Student: The target is the Spx/MgsR family RNA polymerase-binding regulatory protein from Sphingobacteriaceae, and the binder is a 72-residue minibinder.
Target sequence: MKAKIFGIPNCNSVKKARTWLKDNNIEEDFHDFKKMGIDREHLKKWTAEFGWESVLNRKGTTWRNLDQTVKDKVVDEDSAINLMLENTSAIKRPVVESKKGNTIGYDESIFETTYL
Starting binder sequence: QYYYNFRNLPDLRRFLRRRRAAQGQPPDGEGFSPEEIVDYVRDQAHNRADLDDLLSDFPDDLVDYILRRLGQ

Tutor: Everything said here about structure or binding is a computed prediction; nothing has been measured.

Student: The template is the starting design for now. Take S56P, in the binder's helix 3, together with D64H, in helix 4. After both replacements, is binding to the target going down?

Tutor: Yes, it is predicted to go down, so the template stays as it is. In the template, S56 only grazes the target's N57, K59 and K92, while D64 forms a salt bridge with the target's R64. In the variant, neither new side chain is placed reliably enough to read its contacts. A plausible reason is that histidine, mostly neutral, is a poor substitute for an acid facing arginine. The two changes came together, so neither can be blamed alone.

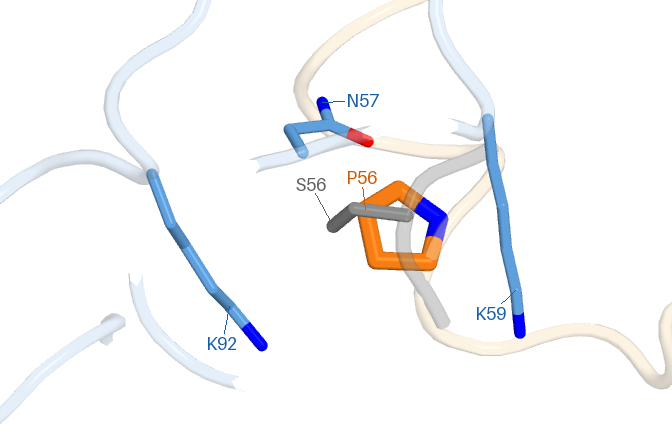
The S56P replacement in close-up, with the old side chain in gray, the new one in orange and target residues N57, K59 and K92 in blue. The close-ups each come from a single predicted structure, whose polar contacts are dashed; some don't hold up in repeat predictions, and the text doesn't count them.

Student: What do D11E, in helix 1, and R48P, in helix 3, do to affinity for the target when made together?

Tutor: They raise it, by a large predicted margin, and this pair becomes the new template. D11 merely brushes the target's K16, whereas E11 forms a salt bridge with it. R48 lies against the target's T61, and P48 has only slight contact there. Nearby, binder R7 now rests on the target's D107, and N8 reaches Y106, though D53 loses its packing on C11. Glutamate has the same charge as aspartate on a longer side chain, which probably helps it reach K16. How much R48P contributes is unknown.

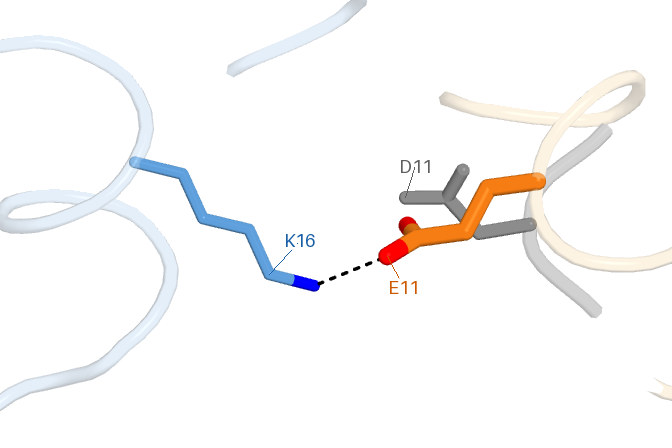
The D11E replacement beside target residue K16.

Student: True or false: relative to the template, E11D plus F58H would favor binding. F58 is in the loop between helices 3 and 4.

Tutor: False; the pair is predicted to disfavor binding strongly, and the template is kept. E11 has its salt bridge with the target's K16, and F58 hydrogen-bonds the target's K59 through its backbone. Neither replacement has a dependable position in the model. The shorter acid may reach K16 less well, and histidine is more polar than phenylalanine, but this test cannot separate the two effects.

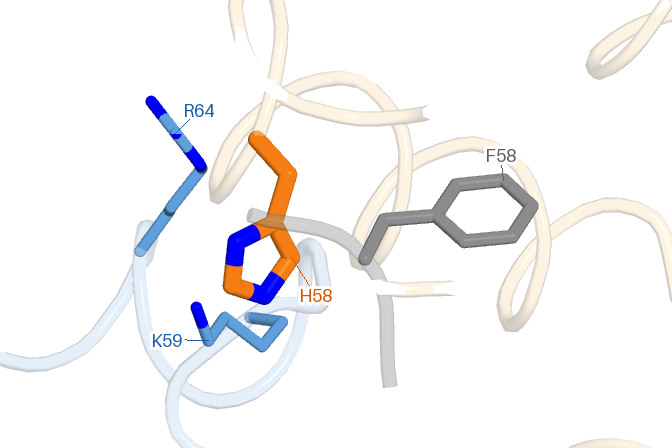
The F58H replacement laid onto the earlier design's pose, with target residues K59 and R64.

Student: Does P10S, at the start of helix 1, compromise recognition of the target?

Tutor: No, recognition is predicted to improve plainly, and S10 is carried forward. P10 has no lasting contact with the target. S10 hydrogen-bonds the target's D107 through its backbone, and its side chain hydrogen-bonds D107 and S109. The likely reason is that a small polar side chain suits this polar patch better than proline's greasy ring. The neighbors shift too: N8 moves from the target's Y106 to I110, R7 leaves D107, and E11 adds packing on K16 to its salt bridge.

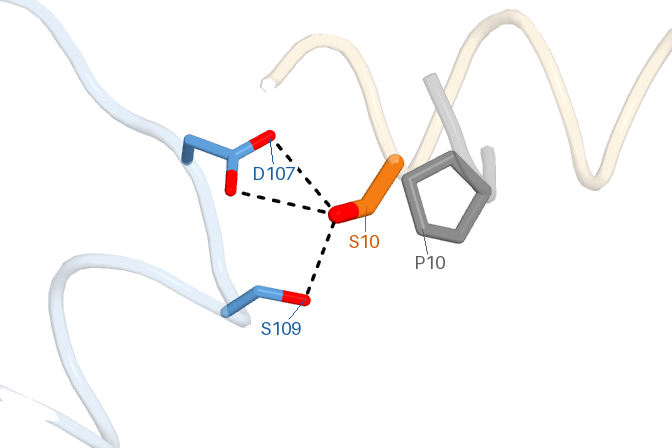
The P10S replacement with target residues D107 and S109.

Student: I'm choosing whether to order the variant with Q44Y, in helix 2, and L55S, in helix 3. Does it bind the target better or worse than the template?

Tutor: Worse; binding is predicted to drop sharply, and the template does not change. Q44 hydrogen-bonds the target's N12 through its backbone and K16 through its side chain, while L55 rests against the target's K59. No trustworthy contacts can be read for Y44 or S55. Serine is smaller and more polar than leucine, so it probably covers less of K59's carbon chain. Tyrosine's share of the loss stays open.

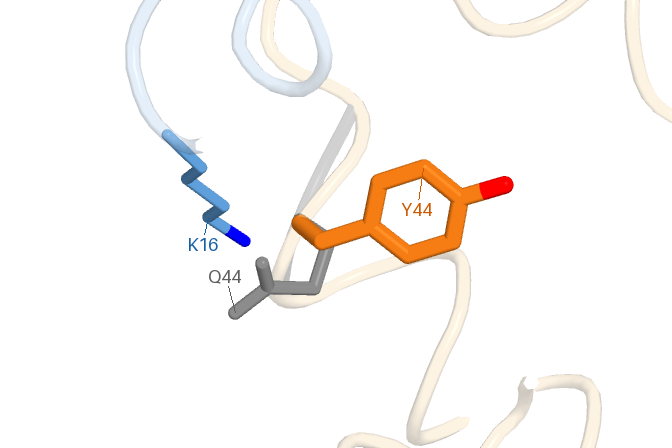
The Q44Y replacement laid onto the earlier design's pose, with target residue K16.

Student: If E11Y and F58D are made together, does binding go down?

Tutor: Yes, a large drop is predicted, so both original residues stay. E11 packs on the target's K16 and forms a salt bridge with it; F58 has its backbone hydrogen bond to K59. The model gives neither Y11 nor D58 a reliable placement. Tyrosine has no negative charge to offer K16, which may be part of the problem, but F58D could be just as responsible.

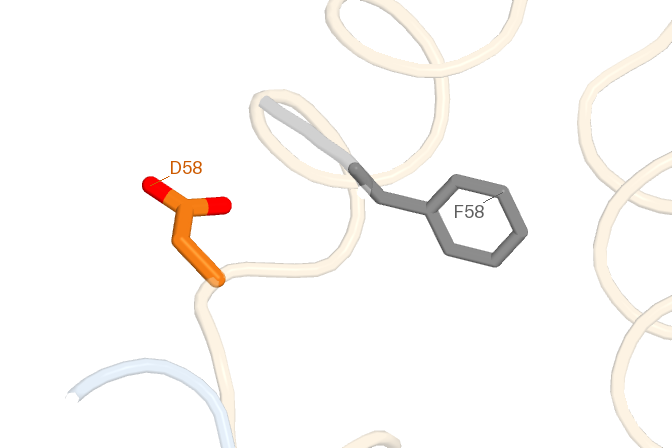
The F58D replacement laid onto the earlier design's pose, where no target residue is close enough to be drawn.

Student: What do E11R and D52E do to affinity? D52 is in helix 3.

Tutor: Together they reduce it, by a large predicted margin, and the template is retained. This time the new contacts can be read. R11 packs on the target's K16 and Y106 and hydrogen-bonds S13, but the salt bridge with K16 is gone. D52 hydrogen-bonds the target's N57 through its backbone and both T61 and T62 through its side chain. E52 keeps N57 and T62, loses the bonds to T61, and gains a salt bridge with R93. So new contacts do not guarantee a better design. One likely cost is placing a positive arginine beside a positive lysine, though D52E may matter as much.

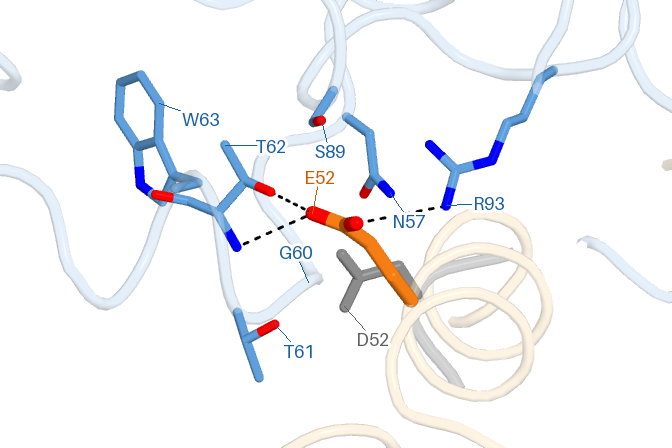
The D52E replacement among target residues N57, G60, T61, T62, W63, S89 and R93.

Student: True or false: D50S with S56E, both in helix 3, would favor binding over the template.

Tutor: False; the prediction is much weaker binding, and neither replacement is kept. The side chain of D50 hydrogen-bonds the backbone of the target's N12 and packs against that residue. S56 packs on the target's N57 and K92. The variant's own contacts are too uncertain to interpret. Serine is shorter than aspartate and may not reach N12 as well, but the pair does not show which change does the harm.

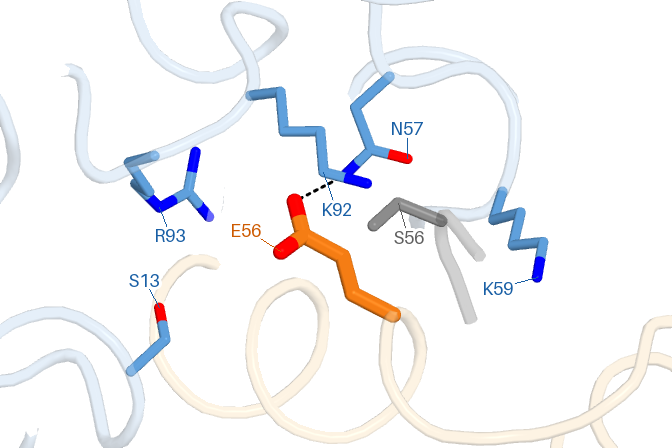
The S56E replacement with target residues S13, N57, K59, K92 and R93.

Student: Does pairing D53I with L55E, again in helix 3, compromise recognition?

Tutor: Yes, recognition is predicted to suffer badly, and the template stands. D53 forms a salt bridge with the target's R93, hydrogen-bonds S13 and packs on both. L55 lies on K59. Neither I53 nor E55 settles into a believable position. Isoleucine can neither pair with arginine's charge nor hydrogen-bond serine, which probably hurts. L55E might have been expected to attract K59, yet nothing here shows that it does.

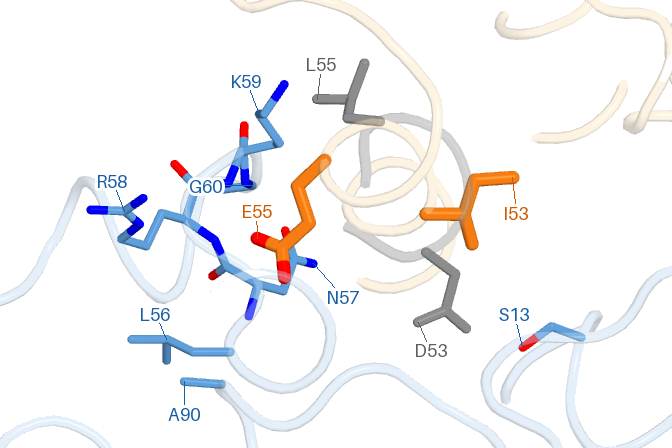
The D53I and L55E replacements laid onto the earlier design's pose, with target residues S13, L56, N57, R58, K59, G60 and A90.

Student: I could order S56D as a single change. Is it better or worse than the template?

Tutor: Worse; a large loss of binding is predicted, and S56 remains. The contacts alone would not suggest this. S56 packs on the target's N57 and K92, while D56 still packs on N57 and gains a salt bridge with K92. One possible reason is that K92 already has an acidic partner in the template, D57, so another acid next door crowds negative charges together. That is only an inference, but the loss itself belongs to S56D alone.

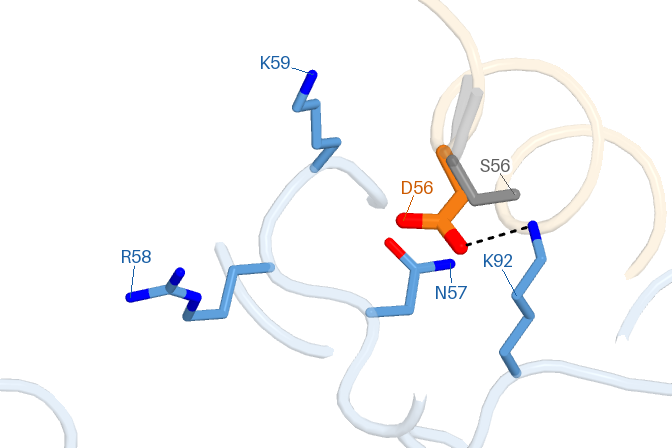
The S56D replacement with target residues N57, R58, K59 and K92.

Student: And F58N on its own: does binding go down?

Tutor: Yes, far down by prediction, so F58 stays in the template. This variant isolates the position. F58's recorded contact is a backbone hydrogen bond to the target's K59, which does not explain why the side chain should matter so much. Phenylalanine is greasy and asparagine polar, so the ring may help hold the binder's own loop in shape. N58 has no well-defined placement.

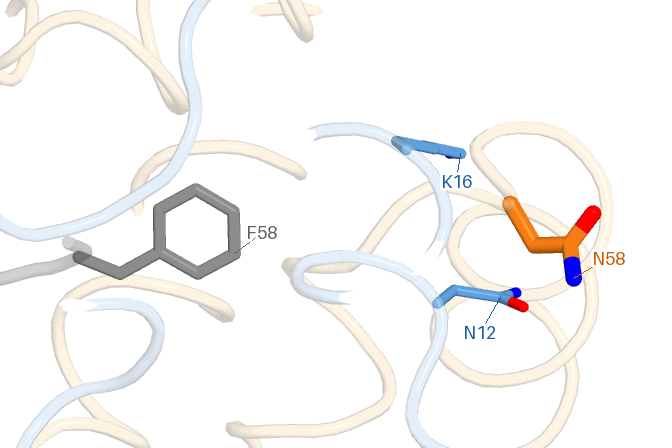
The F58N replacement laid onto the earlier design's pose, with target residues N12 and K16.

Student: What do D50K and L55V do to affinity?

Tutor: They reduce it strongly in the prediction, and the template is unchanged. D50 holds the target's N12 by a hydrogen bond and packing, and L55 covers K59. Contacts for K50 and V55 cannot be read with confidence. Lysine reverses aspartate's charge, and K16 is among the nearby target residues, so repulsion is a reasonable guess. Valine is greasy like leucine but smaller, and its effect is not isolated.

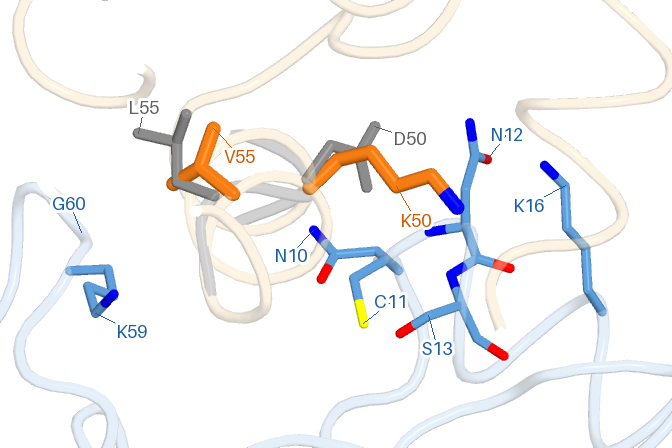
The D50K and L55V replacements laid onto the earlier design's pose, with target residues N10, C11, N12, S13, K16, K59 and G60.

Student: True or false: F58W together with D60R, at the start of helix 4, would favor binding.

Tutor: False; it is predicted to disfavor binding by a wide margin, and the template holds. F58 makes its backbone hydrogen bond to the target's K59, and D60 forms a salt bridge with the same lysine. The model does not place W58 or R60 securely. Arginine would set positive charge against positive charge at K59, a likely penalty. Whether the larger tryptophan is tolerated at 58 cannot be judged from this pair.

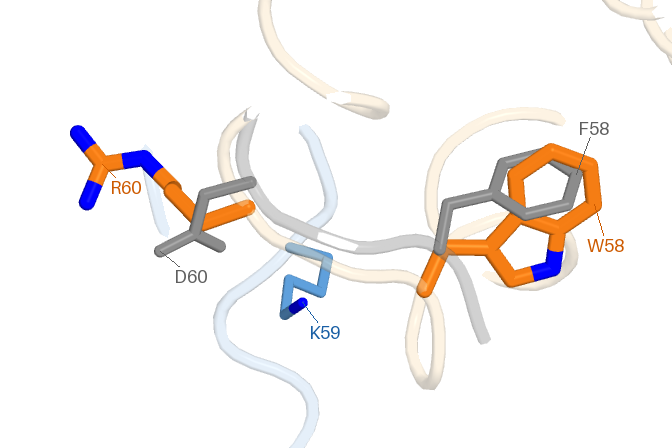
The F58W and D60R replacements laid onto the earlier design's pose, with target residue K59.

Student: Does E11K, made alone, compromise recognition?

Tutor: Yes, severely according to the prediction, and E11 is kept. E11 packs on the target's K16 and pairs with its charge. K11 has no reliable pose, and the simplest inference is that two lysines repel each other. With no second change involved, the loss belongs to this replacement.

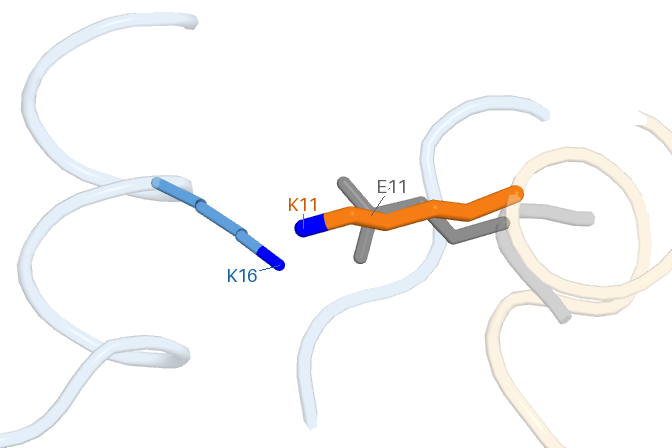
The E11K replacement laid onto the earlier design's pose, with target residue K16.

Student: Would you order D50N with P59E, the second being in the loop before helix 4? Is it better or worse than the template?

Tutor: Worse; predicted binding falls a long way, so the template carries on. D50 bonds to and packs on the target's N12, while P59 scarcely meets K59. Neither N50 nor E59 is modelled with confidence. Asparagine nearly matches aspartate in size but lacks its charge, so the charge may matter at position 50. P59E could also be the cause.

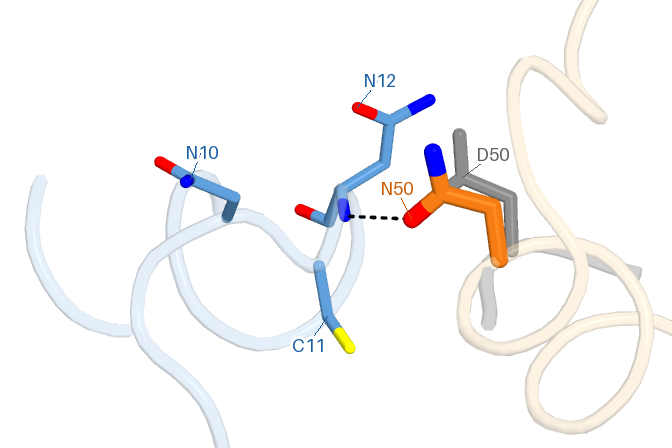
The D50N replacement with target residues N10, C11 and N12.

Student: Next, D57W at the end of helix 3 with D60W in helix 4. Does binding go down?

Tutor: No, it is predicted to go up, a plain improvement, and the pair becomes the new template. D57 and D60 had salt bridges with the target's K92 and K59. W57 instead packs on K92, G105, Y106 and I110, and W60 packs on R58 and K59. Large aromatic rings can cover both greasy residues and the carbon chains of lysine and arginine, which probably outweighs the lost charge pairs. There are costs elsewhere: E11 loses its packing on K16 but keeps the salt bridge, and Q44 and N47 lose hydrogen bonds to N12 and N10. The two tryptophans are not tested separately.

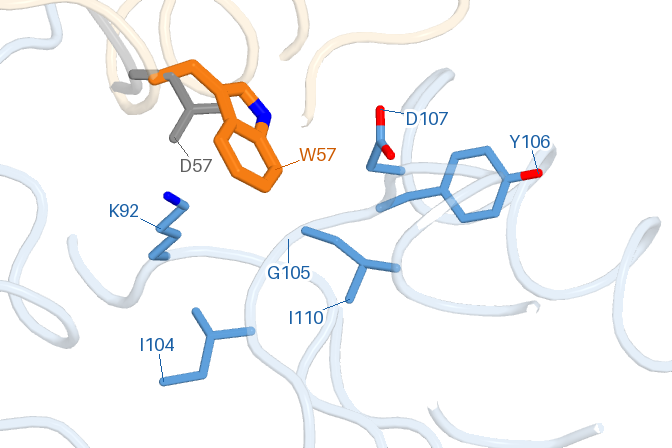
The D57W replacement with target residues K92, I104, G105, Y106, D107 and I110.

Student: What do P26N, in a loop, and D39A, in helix 2, do to affinity?

Tutor: They reduce it, a plain predicted loss, and the template keeps P26 and D39. Neither position has a steady contact with the target before or after, so local contacts do not explain the result. Farther away, S10 loses its hydrogen bond to the target's S109, and W57 no longer packs on I110. Those losses fit the drop, but how the replacements cause them is unclear.

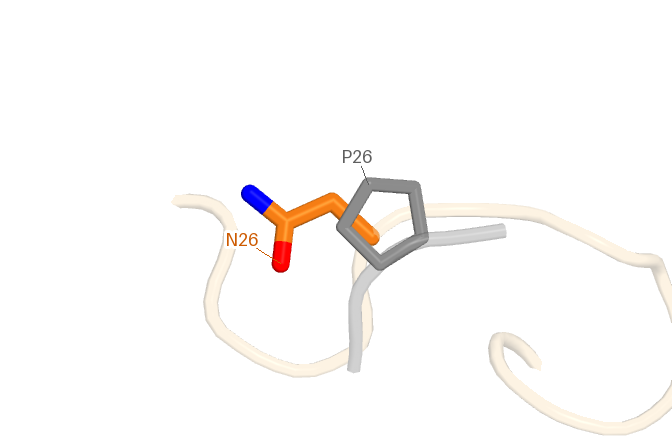
The P26N replacement, where no target residue is close enough to be drawn.

Student: Which design is best overall?

Tutor: The one with D11E, R48P, P10S, D57W and D60W, predicted to bind far better than the starting design.
Best binder sequence: QYYYNFRNLSELRRFLRRRRAAQGQPPDGEGFSPEEIVDYVRDQAHNPADLDDLLSWFPWDLVDYILRRLGQ

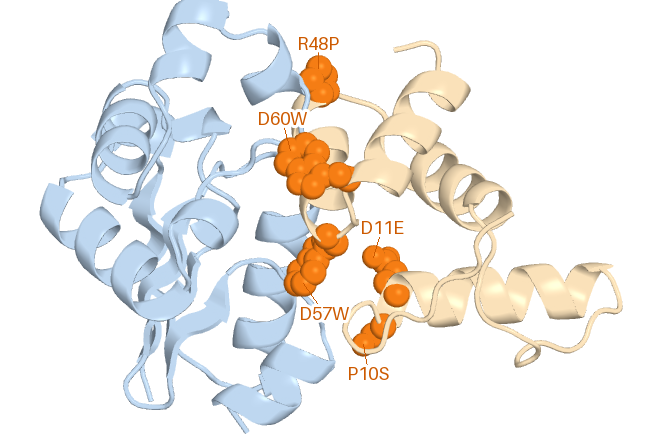
The whole complex, with the target in pale blue, the binder in pale orange and the side chains that differ from the starting design as orange spheres.

Student: So what does this target want from a binder?

Tutor: The predictions favor acids placed against its positive and polar residues, with broad greasy or aromatic side chains over the rest. At position 11, they favor glutamate facing K16; lysine fails there even alone. Position 10 favors a small polar serine near D107 and S109 over proline.

In helix 3, D50, D52 and D53 serve N12, the T61 and T62 pair, and S13 with R93. Every replacement tried at these positions lost, though always alongside another change. L55 appears to need its greasy bulk over K59, with the same caution. S56 is best left small and uncharged, since aspartate alone is costly despite its new salt bridge.

Tryptophans at 57 and 60 are favored as a pair, spreading over K92, G105, Y106 and I110 on one side and R58 and K59 on the other. F58 should stay, as asparagine alone is heavily penalized. D64, facing R64, is also worth keeping, though its one replacement was tested with S56P.

What the predictions advise against is positive charge facing K16 or, more tentatively, K59, and extra acid at position 56. They also warn against judging a replacement by one gained contact, or assuming that positions away from the target are free to change.